# Mutating a minibinder against a DUF4913 protein

The target is a DUF4913 domain-containing protein from Micromonosporaceae.

Target sequence: MTGDLRPDELPSVVAALQTQVAELTQRLDDQAPTVLTQQAGTLKFPTVEAWVHGMFLPMFGWRVDGQRWHWCPQWWRHAEAIWRLETLWRSWEAARLIATGMSNWSVELDRQLRELLGEDGPFRQCRAAEDDRDARHAELPPAAAEPAPEGWWD

Starting binder sequence: SEDEEIVEALIDALDDPDAGDDFEFIMEVMDAILLLGVLSDELYEKLEEKIDEYAEKHNDENAKKLKKAADTLKNIFIPD

Backbone model:
């Protein structure tokens, strides 16, 4: 429970954890039963970035209007977006191979679209590129916390 | 299959002039196809014809988005 994370360290820590999770997942896939190994070897998109460009944005990016629904061209700078899109991509790759999988995936997709693209999501302060303006990545400052006074928890 | 019959009905709905001119409805049809998880070569060709009809009329950014979404469905479901 006792982390020594500062708020400005969260994005880099999340990215590092996601890298560690990806590496551990790959090692498990390399040692996994044939089903897991076969699933990894039959990926339609080899990485989450390939999936975002090749499937997620073409199929769902049209919902982005800059008012209710937001996107960031540098989505990979948002730790929340990384894990949500990684989760969606991996679950889609599994679901498309299972007879009832797409029905279950559609429910998760609806939830993730609201959390990812919605007004309260990680992209709420980002702006897509426009005619005379570059795309702008923006994040809210990390939440801060003061240490409790001595004896508060007695 | 029953899912293929549903896909065909969704594509055939684009024969309605109002539906076939409605960018958001056409995108929702393609999203439904993705979620149903089936698309034969024959049904893709019907879909492509409807997208091409839209693009001939409008020739705009929405037509490009529709073509890219249709190409995405082709890449996902149609073997090389």
């Amino acid at each position: 429970m006792t982390g020594d994370l500062r708020p400005d360290e969260l994005p880099s820590v999340v990215a590092a954890l996601q890298t560690q999770v990806a590496e551990l997942t790959q090692r498990l896939d390399d040692q996994a039963p044939t089903v897991l190994t076969q699933q990894a070897g039959t990926l339609k998109f080899p990485t989450v970035e390939a999936w975002v460009h090749g499937m997620f944005l073409p199929m769902f990016g049209w919902r982005v209007d800059g008012q209710r629904w937001h996107w960031c061209p540098q989505w990979w700078r948002h730790a929340e977006a990384i894990w949500r899109l990684e989760t969606l991509w991996r679950s889609w790759e599994a679901a498309r191979l299972i007879a009832t999988g797409m029905s279950n995936w559609s429910v998760e997709l609806d939830r993730q679209l609201r959390e990812l693209l919605g007004e309260d999501g990680p992209f709420r302060q980002c702006r897509a590129a426009e005619d005379d303006r570059d795309a702008r990545h923006a994040e809210l400052p990390p939440a801060a916390a003061e240490p409790a006074p001595e004896g508060w928890w007695d | 299959s029953e899912d293929e019959e549903i896909v065909e009905a969704l594509i055939d709905a684009l024969d309605d002039p109002d539906a076939g001119d409605d960018f958001e409805f056409i995108m929702e049809v393609m999203d439904a196809i993705l979620l149903l998880g089936v698309l034969s070569d024959e049904l893709y060709e019907k879909l492509e014809e409807k997208i091409d009809e839209y693009a001939e009329k409008h020739n705009d950014e929405n037509a490009k988005k529709l073509k890219k979404a249709a190409d995405t469905l082709k890449n996902i479901f149609i073997p090389d």

All structures and outcomes here are computational predictions, untested by experiment.

## Candidate 1

Q: The starting binder is the first baseline. What happens on mutating its Phe23 to Leu and Glu28 to Asp?

A: Predicted binding is much weaker. Both original residues rest against the target's Trp62, and neither smaller replacement keeps a steady contact. Binder Lys65 now reaches Trp62, while binder Lys68 leaves the target's Pro58.

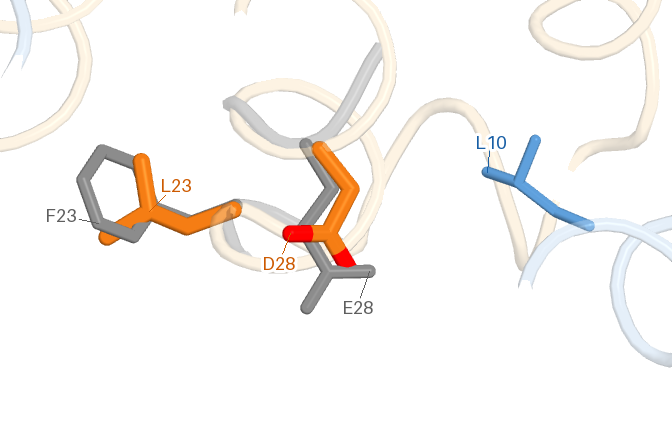
Phe23 to Leu and Glu28 to Asp with target Leu10, showing old side chains in gray, new ones in orange and target residues in blue. Throughout, dashed lines are the polar contacts of just the one model drawn; a bond that most other predictions lack is treated as absent in the text.

## Candidate 2

Q: What follows from mutating the binder's Glu24 to Trp and Thr72 to Tyr?

A: Computed binding goes down sharply, and the binder cannot be placed reliably. In the baseline, Glu24 touches target Trp62, and Thr72 sits against target Met55, Pro58 and Met59. Tyrosine may be too large there, though either mutation could be responsible.

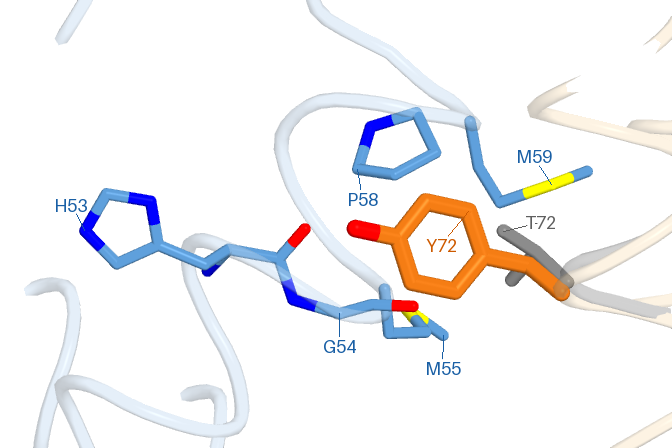
Thr72 to Tyr, overlaid on the baseline pose, with target His53, Gly54, Met55, Pro58 and Met59.

## Candidate 3

Q: How does the binder respond to Lys68 to Phe?

A: Predicted binding is reduced. Lysine and phenylalanine both lie against the target's Pro58, so the contacts do not explain the loss.

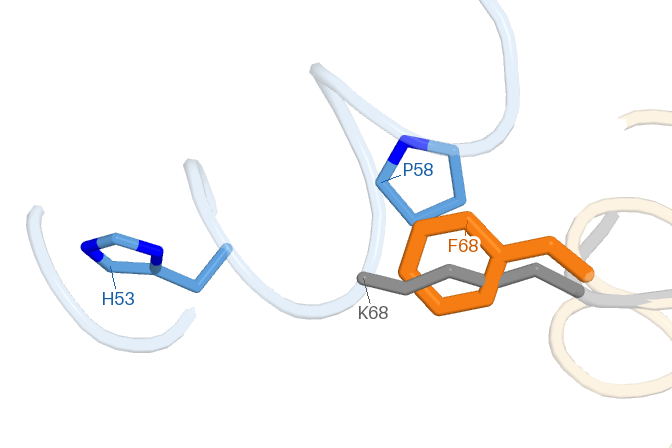
Lys68 to Phe beside target His53 and Pro58.

## Candidate 4

Q: What do Asp31 to Ser and Leu35 to Trp do in the binder's third helix?

A: They make predicted binding weaker. Trp35 keeps leucine's contacts with target Trp105 and Ser106 and adds Phe60, Met102 and Leu109. Ser31, however, only grazes target Met59 and Phe60, and loses the salt bridge to target Arg63, which binder Glu28 picks up. Broader contact at one position does not ensure a better design.

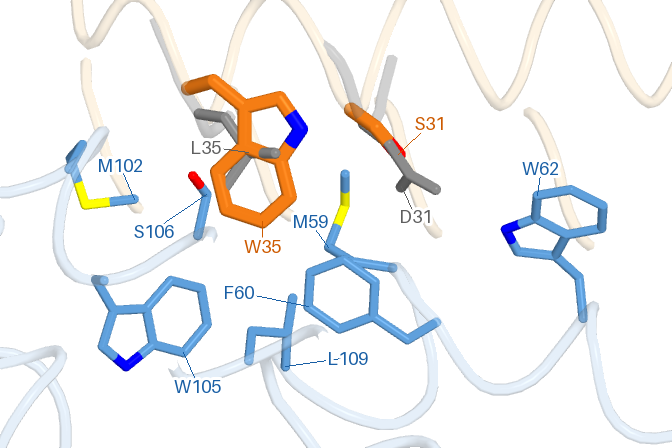
Asp31 to Ser and Leu35 to Trp among target residues including Phe60, Met102, Trp105 and Leu109.

## Candidate 5

Q: What is the effect of Asp18 to Glu, in the binder's second helix?

A: Predicted binding is essentially unchanged, and the baseline stays. Neither residue steadily touches the target and the charge is conserved, which probably explains the tolerance.

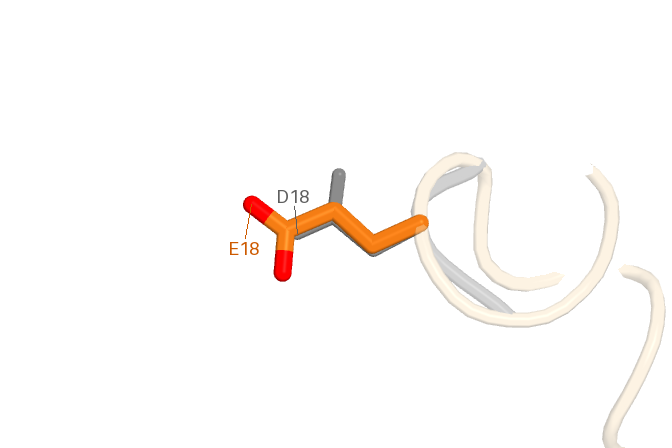
Asp18 to Glu, with no target residue near enough to draw.

## Candidate 6

Q: How do the binder loop mutations Asn59 to Gln and Pro79 to Asp fare?

A: Computed binding goes up, and this candidate becomes the baseline. Pro79 has no steady contact, whereas Asp79 forms a backbone hydrogen bond with the target's Lys44. Binder position 59 stays out of the interface, so Asp79 is the likelier contributor, although neither mutation is tried alone.

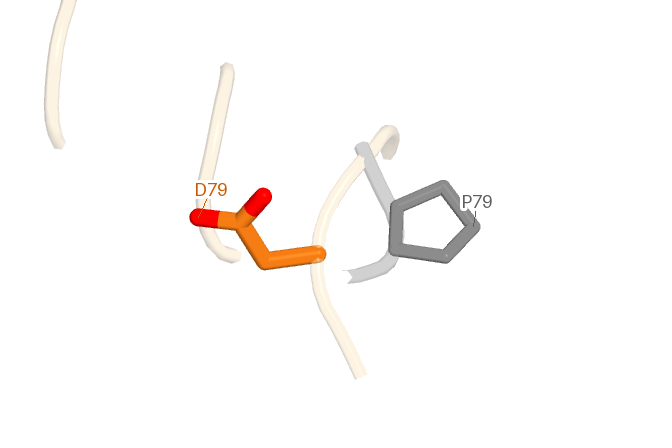
Pro79 to Asp, drawn without any target residue.

## Candidate 7

Q: What does Phe23 to Ser do to the binder?

A: Predicted binding is weaker. Serine loses the contact with the target's Trp62, although binder Met27 gains one with target Met59. This single mutation suggests that packing phenylalanine against tryptophan is worth keeping, and that a small polar side chain cannot substitute.

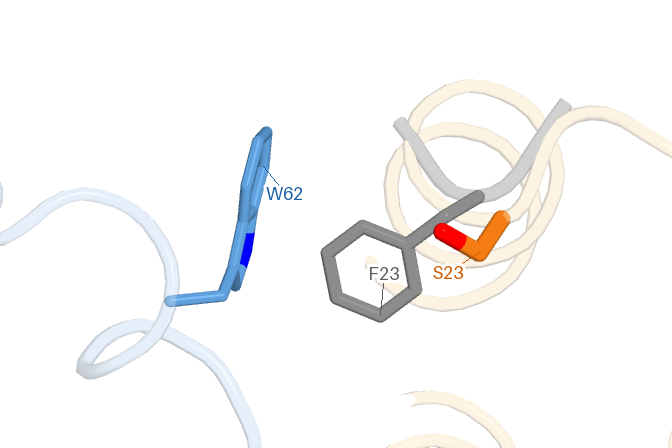
Phe23 to Ser beside target Trp62.

## Candidate 8

Q: What comes of mutating the binder's Leu34 to Lys and Leu73 to Tyr?

A: Predicted binding is greatly reduced, with no dependable bound arrangement. In the baseline, Leu34 nestles against target Met55, Met59 and Phe60, and Leu73 also meets Met59. This hydrophobic patch may reject lysine's charge, tyrosine's bulk, or both.

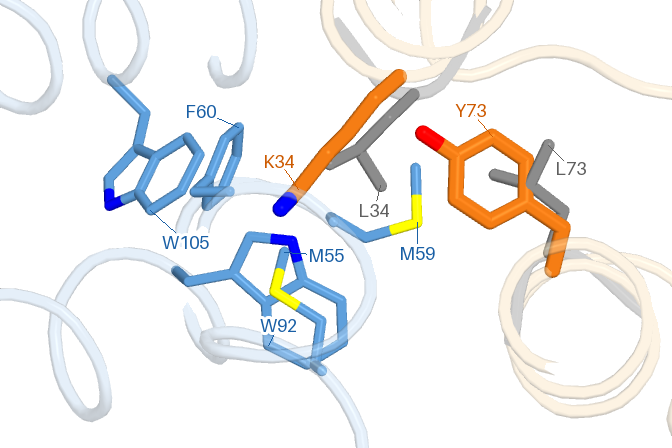
Leu34 to Lys and Leu73 to Tyr, overlaid on the baseline pose, with target Met55, Met59, Phe60, Trp92 and Trp105.

## Candidate 9

Q: How does the binder fare with Met27 to Leu and Gly37 to Ala?

A: Computed binding goes far down, and the binder's placement becomes uncertain. Baseline Met27 lies against target Trp62, while Gly37, in a loop, just brushes target Met102. Branched leucine may fit less well than flexible methionine, or the loop may need glycine's backbone freedom.

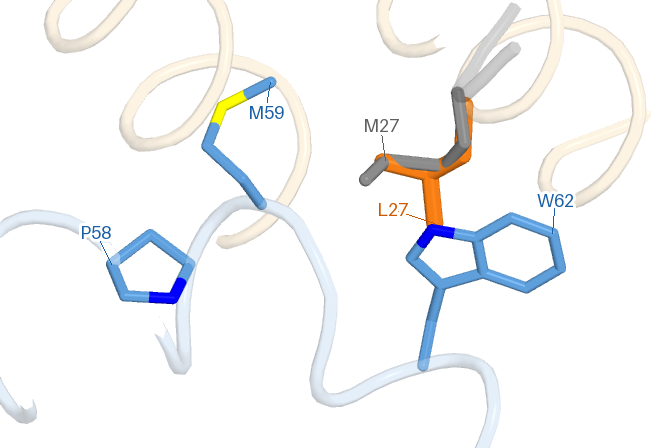
Met27 to Leu with target Pro58, Met59 and Trp62.

## Candidate 10

Q: What happens with the binder mutations Phe23 to Met and Ala69 to Gln?

A: Predicted binding is far weaker, and no reliable complex emerges. The pair removes the ring that meets target Trp62 and puts a longer, polar side chain where alanine touches target Met59. Either could be costly.

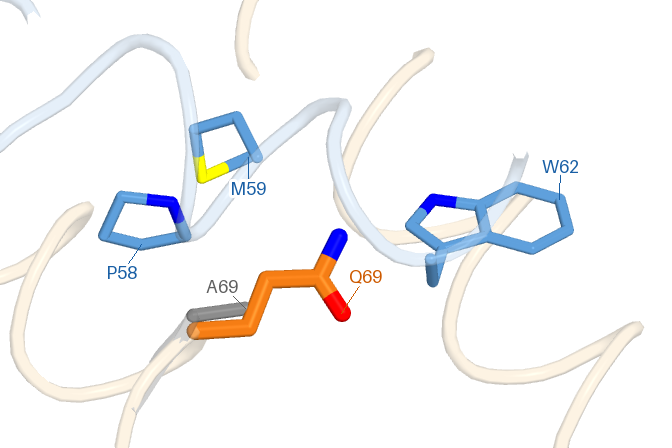
Ala69 to Gln with target Pro58, Met59 and Trp62.

## Candidate 11

Q: What does Thr72 to Ile do in the binder's fifth helix?

A: It greatly reduces predicted binding. In this baseline, Thr72 hydrogen-bonds to the backbone of target Gly54 while touching target Met55 and Met59. Isoleucine keeps that packing and adds target Pro58, but has no hydroxyl for the bond. The site appears to prefer a small side chain with a polar group.

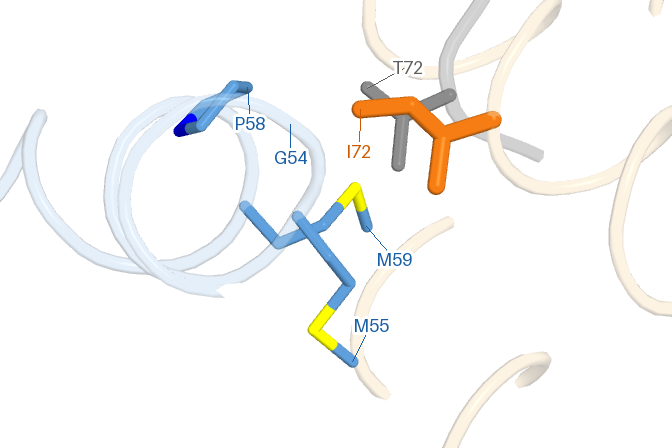
Thr72 to Ile with target Gly54, Met55, Pro58 and Met59.

## Candidate 12

Q: What results from mutating the binder's Phe23 to Val and Gly37 to Phe?

A: Computed binding goes down steeply, and the binder shifts. Phe37 reaches target Arg96 and Met102, but binder positions 23, 28 and 31 all lose contact with target Trp62, and Asp31 also leaves target Phe60. The new loop contacts apparently cannot offset the losses along the helix.

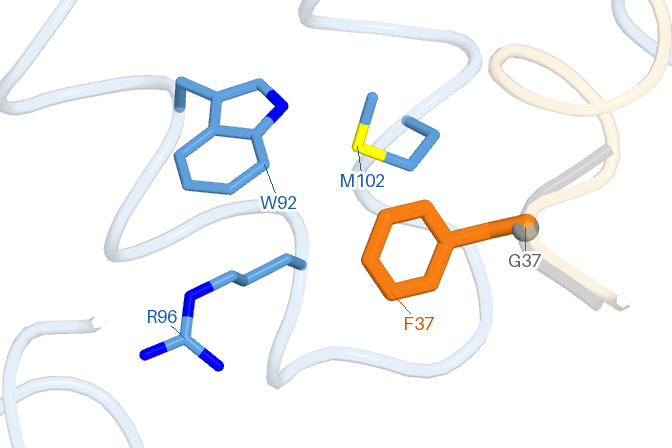
Gly37 to Phe, with the baseline binder overlaid on the new pose, near target Trp92, Arg96 and Met102.

## Candidate 13

Q: What is the effect of Asn75 to Phe, in the binder's fifth helix?

A: Predicted binding is stronger, and the mutation joins the baseline. Phe75 keeps the backbone hydrogen bond to target Lys44 and adds packing against that lysine and target Phe45. An aromatic ring plausibly suits the neighboring ring and lysine's hydrocarbon stem. Binder Met27 and Ile76 also gain contacts with target Met59 and Met55, respectively.

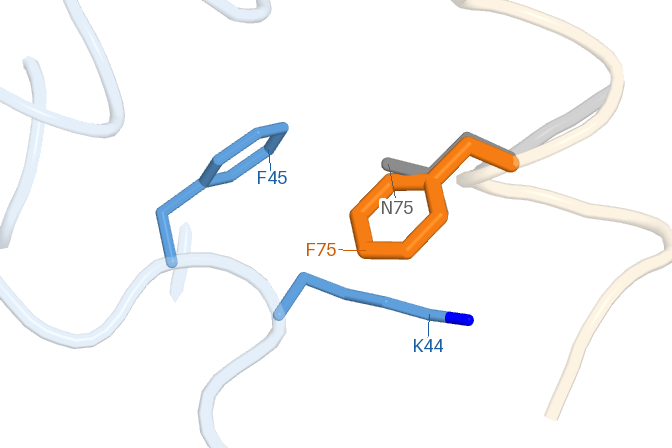
Asn75 to Phe beside target Lys44 and Phe45.

## Candidate 14

Q: How does the binder respond to Asp31 to Tyr and Leu35 to Pro?

A: Predicted binding is much reduced. Tyr31 trades bonds to target Trp62 and Arg63 for contacts with target Leu109 and Asp110. Pro35 loses target Trp105, and binder Ile76 loses its hydrogen bond to target Lys44. Proline may distort the helix, but its effect cannot be separated from tyrosine's.

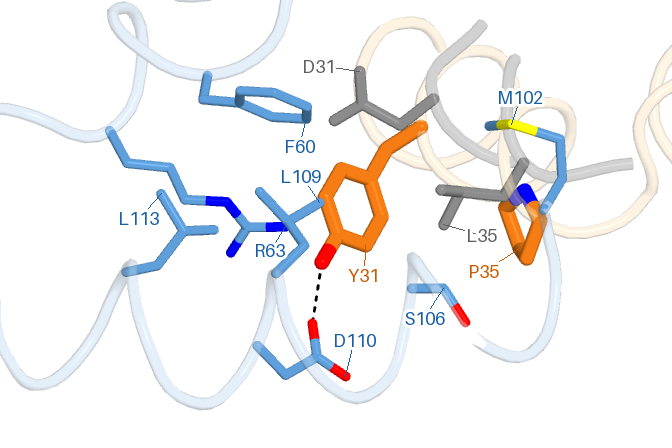
Asp31 to Tyr and Leu35 to Pro among target residues including Phe60, Arg63, Ser106, Leu109 and Asp110.

## Candidate 15

Q: What do the binder mutations Glu24 to Gly and Asp31 to Glu do?

A: Computed binding stays about level, so the baseline is kept. Glu31 retains the contact with target Phe60 and the salt bridge to target Arg63, without the hydrogen bond to target Trp62. Gly24 only skims that tryptophan, suggesting that Glu24's packing matters little.

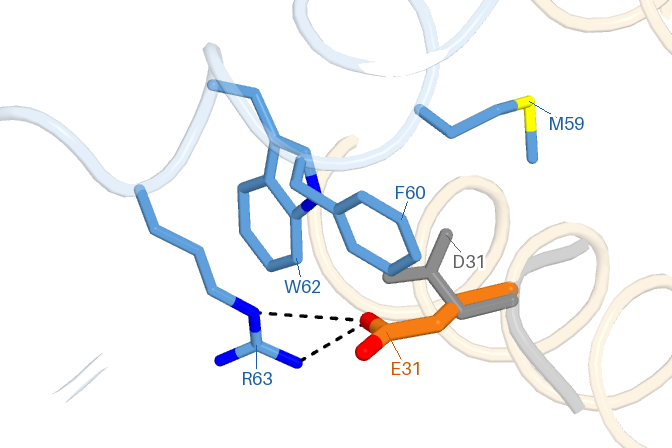
Asp31 to Glu with target Met59, Phe60, Trp62 and Arg63.

## Candidate 16

Q: What follows from mutating the binder's Asp31 to Trp and Ala69 to Ile?

A: Predicted binding is much weaker. Trp31 still touches target Phe60 but loses aspartate's polar bonds, and Ile69 still meets target Met59. Binder Phe23 and Glu24 come away from target Trp62, perhaps because added bulk at either site lifts the helix.

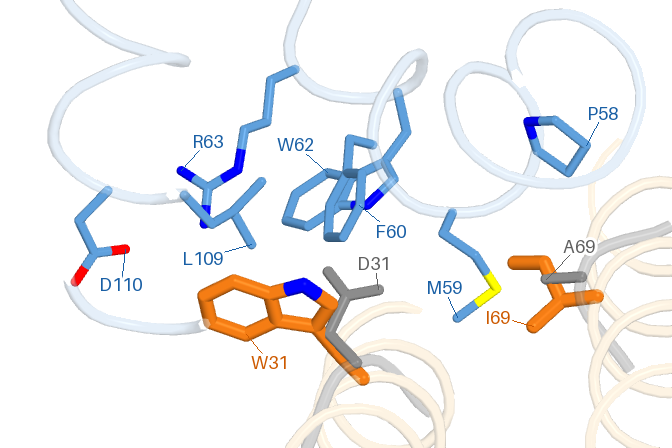
Asp31 to Trp and Ala69 to Ile among target residues including Met59, Phe60, Trp62 and Arg63.

## Candidate 17

Q: How do Asp31 to Lys and Ile76 to Glu affect the binder?

A: Computed binding goes down heavily. Lys31 loses the bonds to target Trp62 and Arg63, and may repel the arginine. Glu76 keeps target Lys44 and Trp92 but loses Met55, bringing charge to a largely nonpolar spot. Binder Met27, Glu28 and Ala69 also shed contacts. Either mutation could be to blame.

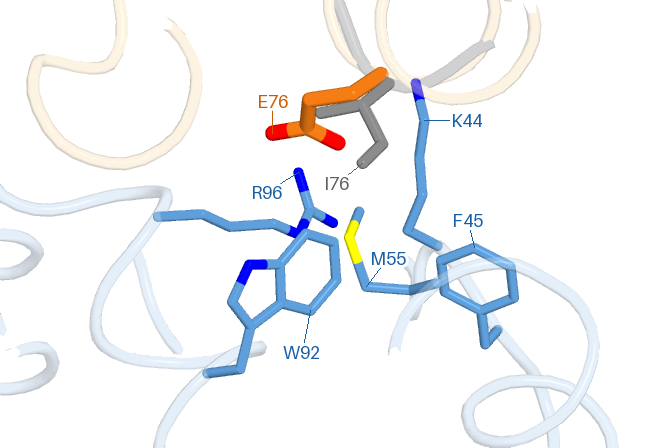
Ile76 to Glu with target Lys44, Phe45, Met55, Trp92 and Arg96.

## Candidate 18

Q: What happens on mutating the binder's Glu28 to Asp and Thr72 to Phe?

A: Predicted binding is far weaker, leaving the binder without a trustworthy placement. Aspartate shortens a side chain that reaches target Trp62, while phenylalanine adds bulk and removes the hydroxyl that bonds to target Gly54. This fits a tight site at position 72, though Asp28 may contribute.

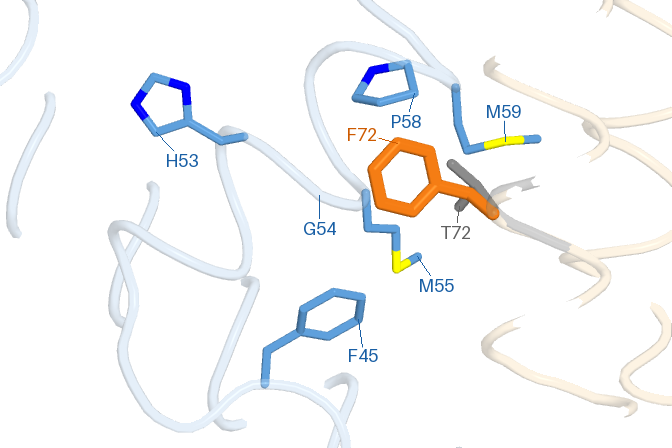
Thr72 to Phe, overlaid on the baseline pose, with target residues including Gly54, Met55, Pro58 and Met59.

## Candidate 19

Q: What results from the binder mutations Phe25 to Val and Asp31 to Val?

A: Predicted binding is improved, making this the baseline. Val31 gives up the bonds to target Trp62 and Arg63 but rests against both Met59 and Phe60, a patch that plausibly suits a compact hydrophobic residue. Binder Ala69 and Ile76 lose target Met59 and Met55, respectively. Position 25 has no steady target contact, though an indirect contribution remains possible.

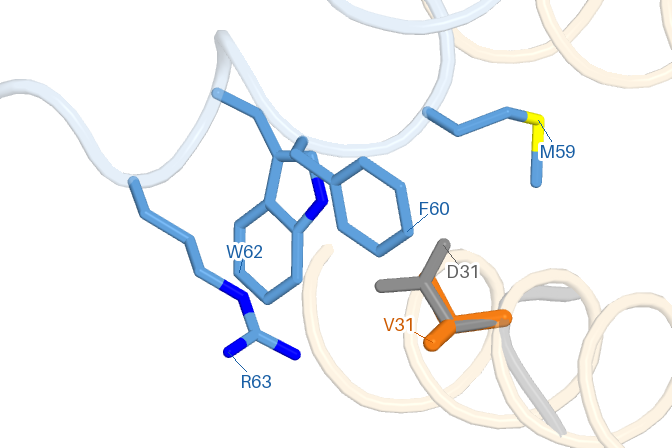
Asp31 to Val with target Met59, Phe60, Trp62 and Arg63.

## What the predictions favor

The best design is candidate 19, carrying Phe25 to Val, Asp31 to Val, Asn59 to Gln, Asn75 to Phe and Pro79 to Asp. Its predicted binding is much stronger than the starting binder's, and its interface is modelled with confidence.

Final sequence: SEDEEIVEALIDALDDPDAGDDFEVIMEVMVAILLLGVLSDELYEKLEEKIDEYAEKHQDENAKKLKKAADTLKFIFIDD

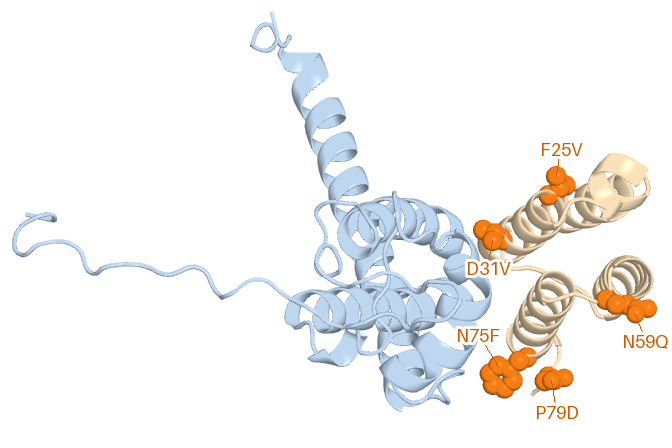
The final complex, with the target in pale blue, the binder in pale orange and side chains that differ from the start as orange spheres.

The predictions favor two binder helices covering the hydrophobic surface around the target's Met55, Met59, Phe60 and Trp62. On the third helix, aromatic Phe23 and flexible Met27 meet target Trp62, as does Glu28, which also forms a salt bridge with target Arg63. Aliphatic Val31 and Leu34 cover target Met59 and Phe60, and Leu35 reaches target Trp105 and Ser106. Position 31 accepts an acid but does not need one.

On the fifth helix, they favor Lys68 beside target Pro58, the hydroxyl of Thr72 at target Gly54, and nonpolar Leu73, Phe75 and Ile76 against target Met59, Phe45 and Trp92, respectively. Backbone hydrogen bonds link binder positions 75, 76 and 79 to target Lys44.

Single mutations argue against serine at binder position 23, phenylalanine at 68 and isoleucine at 72. Less certainly, paired mutations warn against large rings at 31 or 72, lysine at 31, charge at 34 or 76, proline at 35, a shorter acid at 28, and extra bulk at 37 or 69.